Target, a DUF86 domain-containing protein from Brucella: MSQPELRLSDYLAHIREACQEAINFTDGMKFEDFTLDIKSQRAVMMDFIMIGEASSRIAKEYPEFIASRSDIPWIQMRGMRNRVAHGYFDLNLSTVWKSIQVELPELLTARSK

Starting design, a 78-residue minibinder: MSEKVEKILNIMFVGAMMMEDPENVEKGIRLYAENLKELMKEVGEDEVEEVLELLRELEDQIKEALEEAEEKEKAANQ

Computed backbone of the complex, before any changes:
């Protein structure tokens, strides 16, 4: 068995773990709580970076997998890195919050093939 | 969105990510441009708004990818 299948499963596991971790860090919070909790914000930013980075690497190393999984929102997952990369946190916090509360749970429940 | 449009967008995403590596920039641009042409033929009026949002996202990702490729090329050339 070549290394490619092991690396793909690692990238997918990293994405799943980062999604679950971001959800866990904000569990029980309201948006107001999140805007005041710098530790949670930083932890979620690292999770978004991981999701985006892993998505980019899958596209470069496993393009056929990207093509075969049109049910996965690859463009939006890569874009999560950009949503936290700018260093400003006013309007970006509400976008990050919506991603955690709506988009990440949907991603975790997406059909696997 | 239709599965055909989603697949075309995914191929465009692959092209965009290829642009992060200097040796693949031209190939990535070609792949992206060819599939953008195909996308314009396939997109229906009921999905145009969603597709435009995704195209804007892809354009931002391409800008970042090309900046990364330029940095890698400068580092390799001393």
């Amino acid at each position: 068995m070549s290394q490619p299948e092991l690396r793909l499963s690692d990238y997918l596991a990293h994405i799943r773990e980062a999604c679950q971790e971001a959800i866990n860090f904000t569990d029980g919070m309201k948006f107001e709580d999140f805007t005041l909790d710098i530790k949670s914000q930083r932890a979620v930013m690292m999770d978004f970076i991981m999701i985006g980075e892993a998505s980019s690497r899958i596209a470069k190393e496993y393009p056929e997998f990207i093509a075969s999984r049109s049910d996965i929102p690859w463009i939006q997952m890569r874009g999560m890195r950009n949503r936290v990369a700018h260093g400003y946190f006013d309007l970006n916090l509400s976008t990050v919050w919506k991603s955690i509360q709506v988009e990440l749970p949907e991603l975790l429940t997406a059909r696997s093939k | 969105m239709s599965e055909k449009v989603e697949k075309i967008l995914n191929i465009m995403f692959v092209g965009a990510m290829m642009m992060e590596d200097p040796e693949n920039v031209e190939k990535g641009i070609r792949l992206y441009a060819e599939n953008l042409k195909e996308l314009m033929k396939e997109v229906g009026e009921d999905e145009v708004e969603e597709v435009l949002e995704l195209l804007r996202e892809l354009e931002d990702q391409i800008k970042e990818a090309l900046e990364e490729a330029e940095e890698k090329e400068k580092a390799a050339n001393q």

The target site is mostly helical. It mixes nonpolar residues, such as Ala59, Ile66, Trp74 and Ile75, with polar ones and the positively charged Lys60, Arg78, Arg81 and Arg83. Every structure and outcome here comes from computation, not from an experiment. The starting design, which the model cannot place reliably on the target, is the current lead until a variant beats it.

Problem: What do F13L and R56K do?

Solution: Predicted binding is weaker. Leucine replaces an aromatic ring in binder helix 1, while lysine keeps a positive charge in helix 3. Neither design docks reliably, so contacts cannot explain the drop.

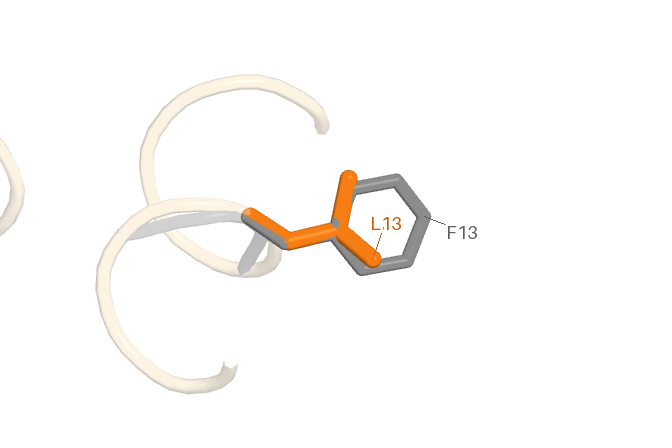
F13L, with the old binder overlaid on the new pose, the old side chain gray and the new one orange; target residues, blue in close-ups, are too distant to draw. Throughout, dashed lines are the polar contacts of just the one model drawn; the text goes by what most predictions agree on, which may be fewer bonds.

Problem: How does F13W fare alongside L54I?

Solution: The pair underperforms in silico. The ring in binder helix 1 grows, and a helix 3 side chain now branches closer to the backbone. The binder's placement stays uncertain, as does the cause.

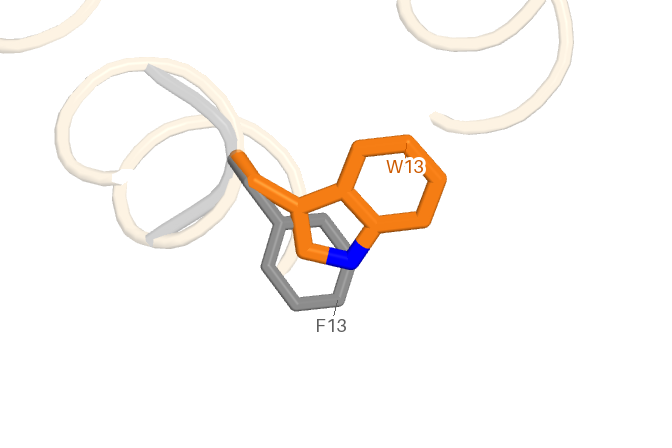
F13W, with the old binder overlaid on the new pose and no target residue near enough to draw.

Problem: What happens with E57I and E64H?

Solution: Computed binding goes down. Binder helix 3 loses negative charges that might suit a site rich in arginine, though no dependable pose supports that inference.

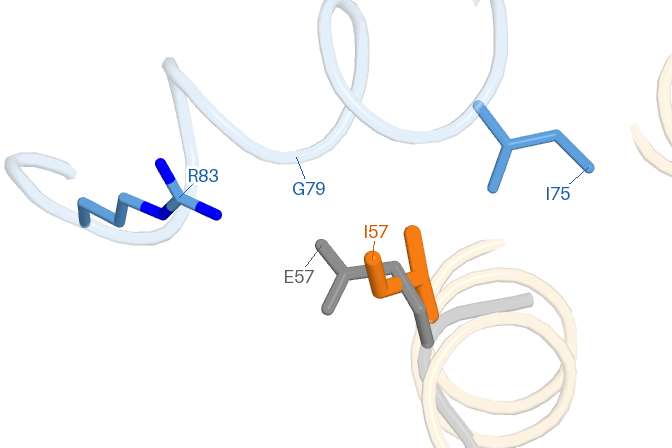
E57I beside target Ile75, Gly79 and Arg83.

Problem: What is the effect of V14T with E64D?

Solution: This step weakens predicted binding. Threonine adds a hydroxyl to binder helix 1, and aspartate shortens an acidic side chain in helix 3. There are no trustworthy contacts to compare.

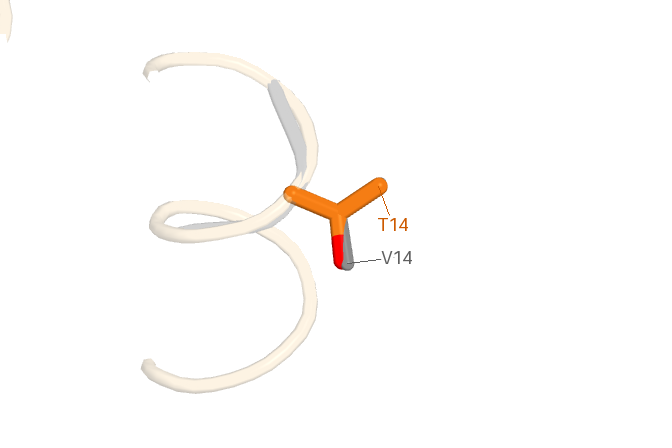
V14T, with the old binder overlaid on the new pose and no target residue in drawing range.

Problem: Where do F13G and E57Q take the design?

Solution: It falls behind the current lead in silico. Binder helix 1 trades a ring for glycine, which tends to destabilize helices, and helix 3 loses a charge. With docking unresolved, either could be responsible.

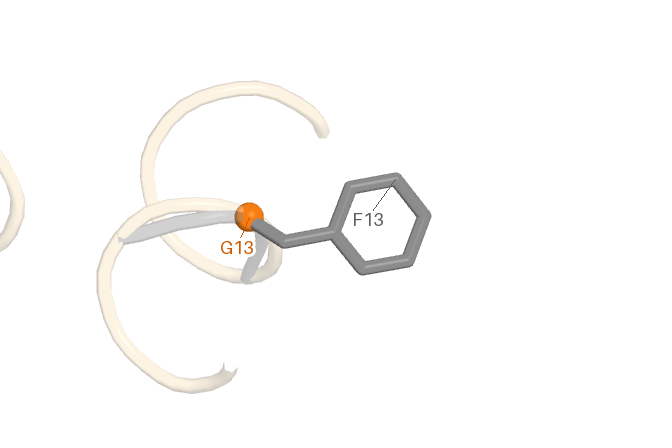
F13G, with the old binder overlaid on the new pose and target residues too distant to show.

Problem: What comes of K7I and L9I?

Solution: Binding is predicted to weaken. Both edits put isoleucine in binder helix 1, where its branched shape is generally less welcome, but the model offers no settled interface to explain the result.

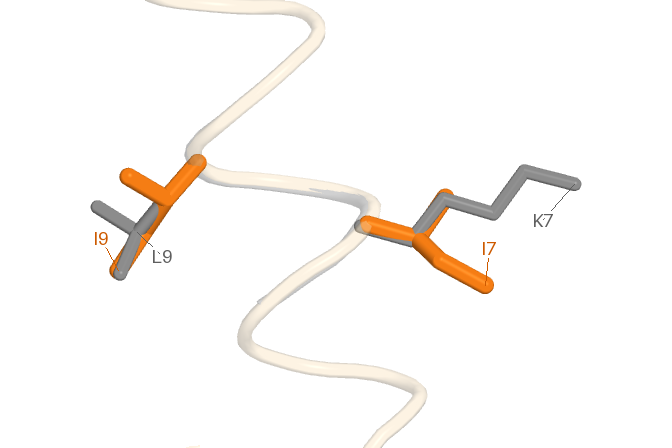
K7I and L9I, with the old binder overlaid on the new pose and no target residue close enough to show.

Problem: How do M17D and Q61M perform?

Solution: They underperform in silico. Binder helix 1 gains a charge and helix 3 a flexible nonpolar side chain, but where they meet the target is uncertain.

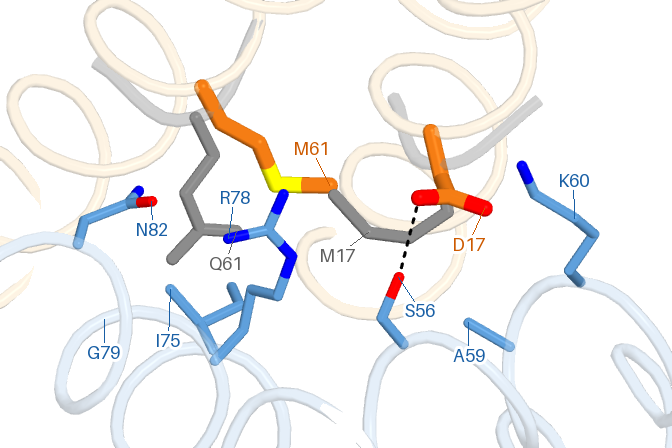
M17D and Q61M with target Ser56, Ala59, Lys60, Ile75, Arg78, Gly79 and Asn82.

Problem: What follows from E6H and E64H?

Solution: Computed binding drops, so the starting design remains the current lead. Mostly neutral histidines replace acidic side chains in binder helices 1 and 3. Without a reliable pose, the reason stays open.

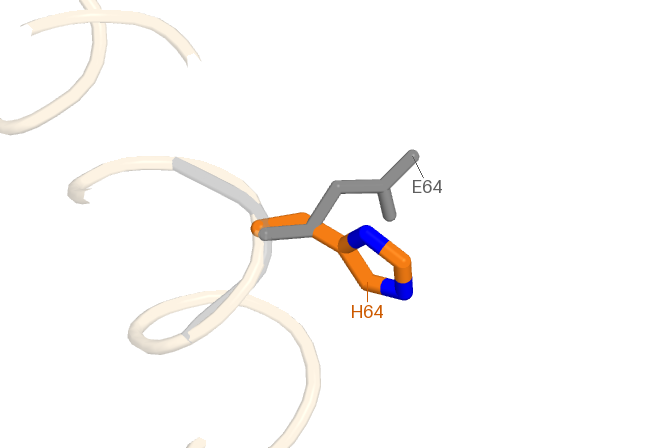
E64H, with the old binder overlaid on the new pose and no target residue near enough to appear.

Problem: What happens with N10S and Q61F?

Solution: Predicted binding is far stronger, and this variant becomes the current lead. The previously unsettled binder now docks with confidence. Its Ser10, in helix 1, rests against target Ser70, while its Phe61, in helix 3, lies over target Ile75, Arg78 and Gly79.

Glycine leaves room on a helix surface, and isoleucine and the carbon stem of arginine offer nonpolar walls. That plausibly suits a flat ring better than a polar glutamine. Serine may also fit its spot more easily than the larger asparagine. Because the edits arrive together, neither can take sole credit.

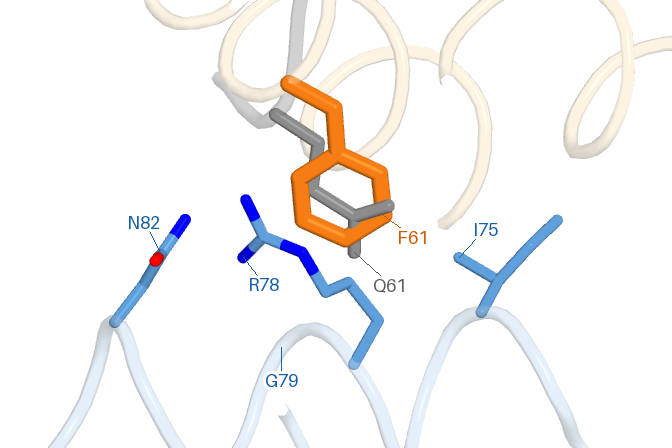
Q61F with target Ile75, Arg78, Gly79 and Asn82.

Problem: How does the design respond to K7I and E20Q?

Solution: Computed binding falls sharply, and the current lead stays. In binder helix 1, Lys7 only grazes target Ala67 and Ser70, while Glu20 forms a salt bridge with target Lys60. After the edits, the model can no longer place the binder reliably. Glutamine has nearly the shape of glutamate but no charge, so losing that bridge is a plausible cause, although isoleucine could also unsettle the helix.

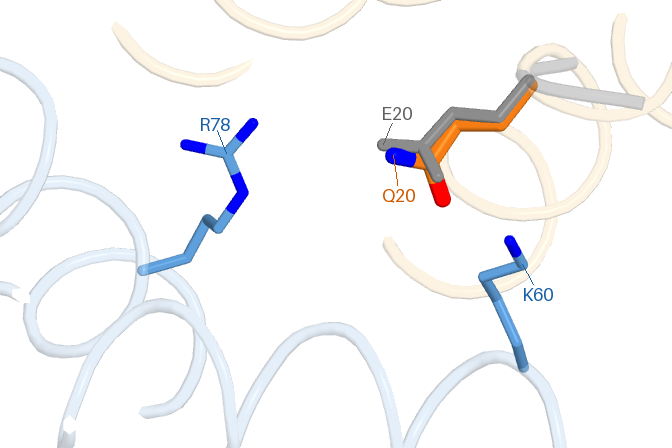
E20Q, with the variant overlaid on the earlier design's pose beside target Lys60 and Arg78.

Problem: What do E57M and L58F bring?

Solution: They underperform by a wide margin in silico and are dropped. In helix 3 of the current lead, Glu57 and Leu58 both lean on target Ile75, and Glu57 also pairs its charge with target Arg83. The variant has no dependable pose. Methionine cannot form that salt bridge, and phenylalanine may be too bulky for leucine's place, but the two effects cannot be separated.

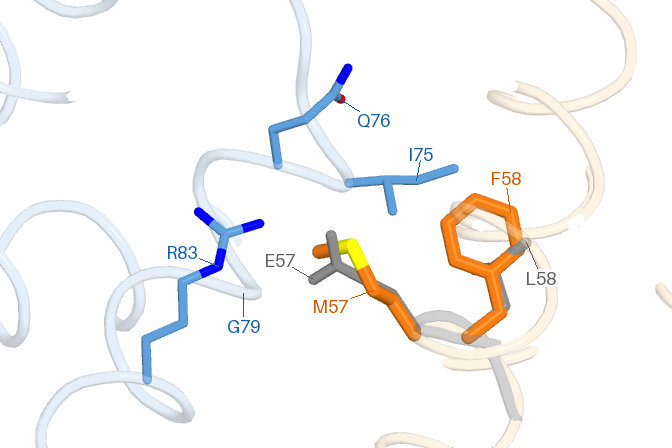
E57M and L58F, with the variant overlaid on the earlier design's pose beside target Ile75, Gln76, Gly79 and Arg83.

Problem: What is the result of F13R with E57I?

Solution: Predicted binding is far weaker, so neither edit is kept. In the current lead, Phe13 sits in a largely nonpolar patch formed by target Ala59, Ile66, Trp74, Ile75 and Arg78. The variant docks differently, and neither its Arg13 nor its Ile57 stays in touch with the target. Arginine probably fits poorly in a greasy patch that already borders a positive charge, while isoleucine gives up the bridge from binder Glu57 to target Arg83. Either or both may matter.

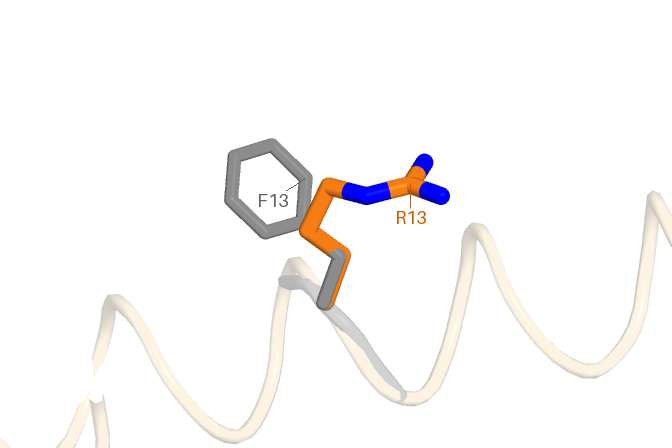
F13R, with the old binder overlaid on the new pose and no target residue within drawing distance.

Problem: How do K7H and F61W compare with the current lead?

Solution: They fall far short in silico and are set aside. Locally, little looks amiss. Where binder Lys7 only brushes the target, His7 rests on target Ala67 and hydrogen bonds to its backbone. Binder Trp61 covers target Ile75, Arg78 and Gly79, just as Phe61 does.

The pose shifts, however. Binder Asp21 loses its salt bridge to target Lys60, and binder Glu64 loses both its bridge to target Arg78 and its hydrogen bond to target Asn82. The larger ring or the new histidine contact may move the binder out of register, suggesting that a local gain can cost more elsewhere.

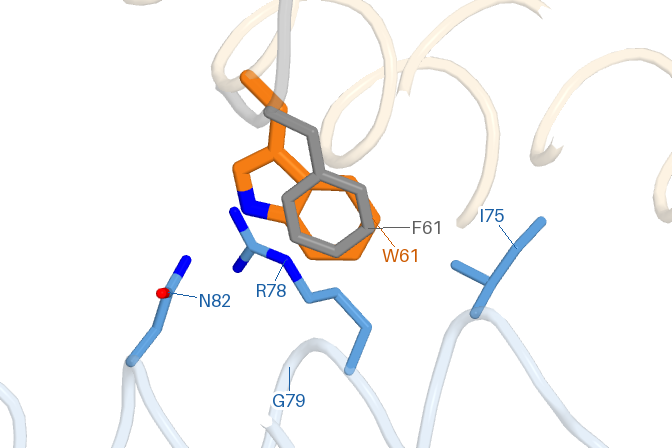
F61W with target Ile75, Arg78, Gly79 and Asn82.

Problem: What changes with E6Q and R30E?

Solution: Computed binding goes up, and both edits join the current lead. In binder helix 1, Glu6 only skims target Ser70 and Asp71, whereas Gln6 settles against Ser70. Removing a negative charge near the aspartate may ease repulsion. Binder position 30, in helix 2, has no lasting target contact before or after, but it could act through the fold or the overall charge.

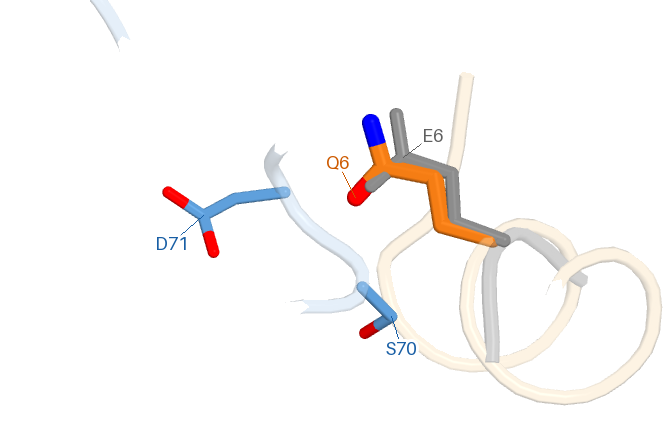
E6Q beside target Ser70 and Asp71.

Problem: How do Q6K and K37V fare?

Solution: The pair outperforms the current lead in silico and is carried forward. Binder Lys6 lies against target Ser70 as Gln6 does, and position 37, in binder helix 2, makes no consistent target contact with either side chain. The contacts therefore do not explain the gain. Lysine may feel some attraction to nearby target Asp71, which would fit the trend from negative to neutral to positive at binder position 6, though no salt bridge appears and Val37 may contribute.

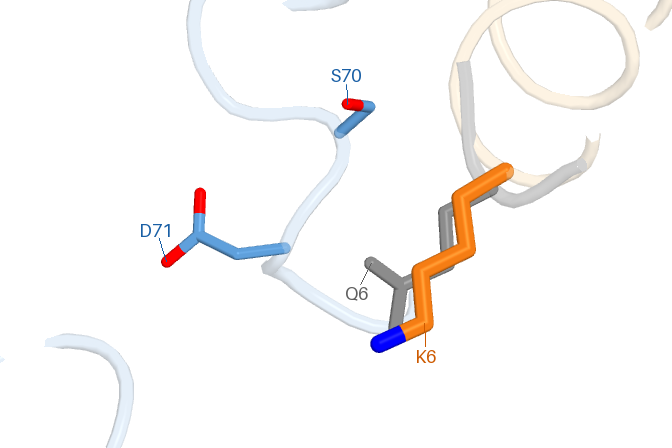
Q6K beside target Ser70 and Asp71.

Problem: What do F13L and M17E do together?

Solution: Predicted binding is essentially unchanged, and the current lead stays. In binder helix 1, Leu13 keeps the contacts of Phe13 with target Ala59, Trp74, Ile75 and Arg78 but no longer reaches Ile66. Binder Glu17 touches target Ser56, Ala59 and Lys60, as Met17 does, and adds a hydrogen bond to Ser56 and salt bridges to Lys60 and Arg78.

Elsewhere, target Lys60 loses its bridge to binder Asp21, along with a presumably unfavorable approach to binder Lys72. Gains and losses may roughly cancel.

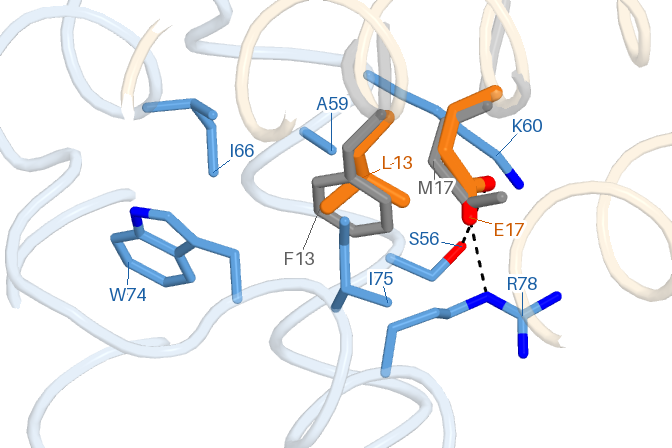
F13L and M17E with target Ser56, Ala59, Lys60, Ile66, Trp74, Ile75 and Arg78.

The best design overall carries E6K, N10S, R30E, K37V and Q61F. Its interface is modelled with confidence, and its predicted binding is far stronger than that of the starting design.

Final design: MSEKVKKILSIMFVGAMMMEDPENVEKGIELYAENLVELMKEVGEDEVEEVLELLRELEDFIKEALEEAEEKEKAANQ

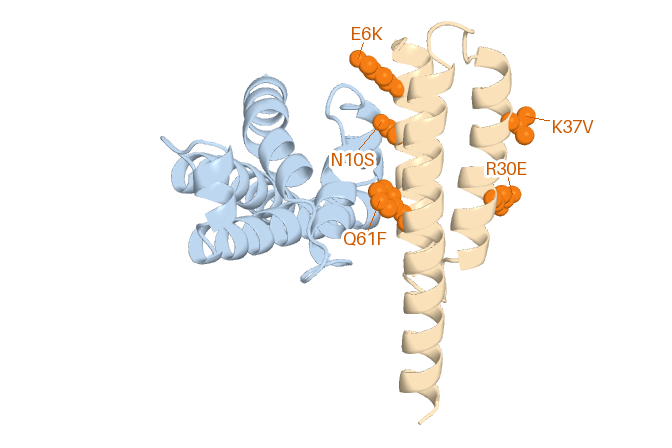
The whole final complex, with the target pale blue, the binder pale orange and side chains that differ from the start as orange spheres.

The predictions favor a nonpolar center supplied by binder helices 1 and 3. Binder Leu9, Phe13, Leu54, Leu58 and Phe61 surround target Ile75, while binder Val14 covers target Pro63 and Ile66. Phenylalanine is the best supported choice at position 61, together with a small serine at 10. Position 13 appears to need a sizable nonpolar side chain, with leucine holding level when glutamate replaces Met17.

Around that center, the predictions favor acidic side chains facing the target's positive charges: binder Glu20 and Asp21 toward target Lys60, and binder Glu64 toward target Arg78 and Arg81, with hydrogen bonds to Asn82 and His86. Near target Asp71, they lean toward a neutral or positive residue at binder position 6.

The changes to avoid are inferred from paired edits, so each is tentative. They are arginine, glycine or tryptophan at binder position 13, extra bulk beyond Leu58 or Phe61, isoleucine at 7, and loss of the negative charge at 20, 57 or 64.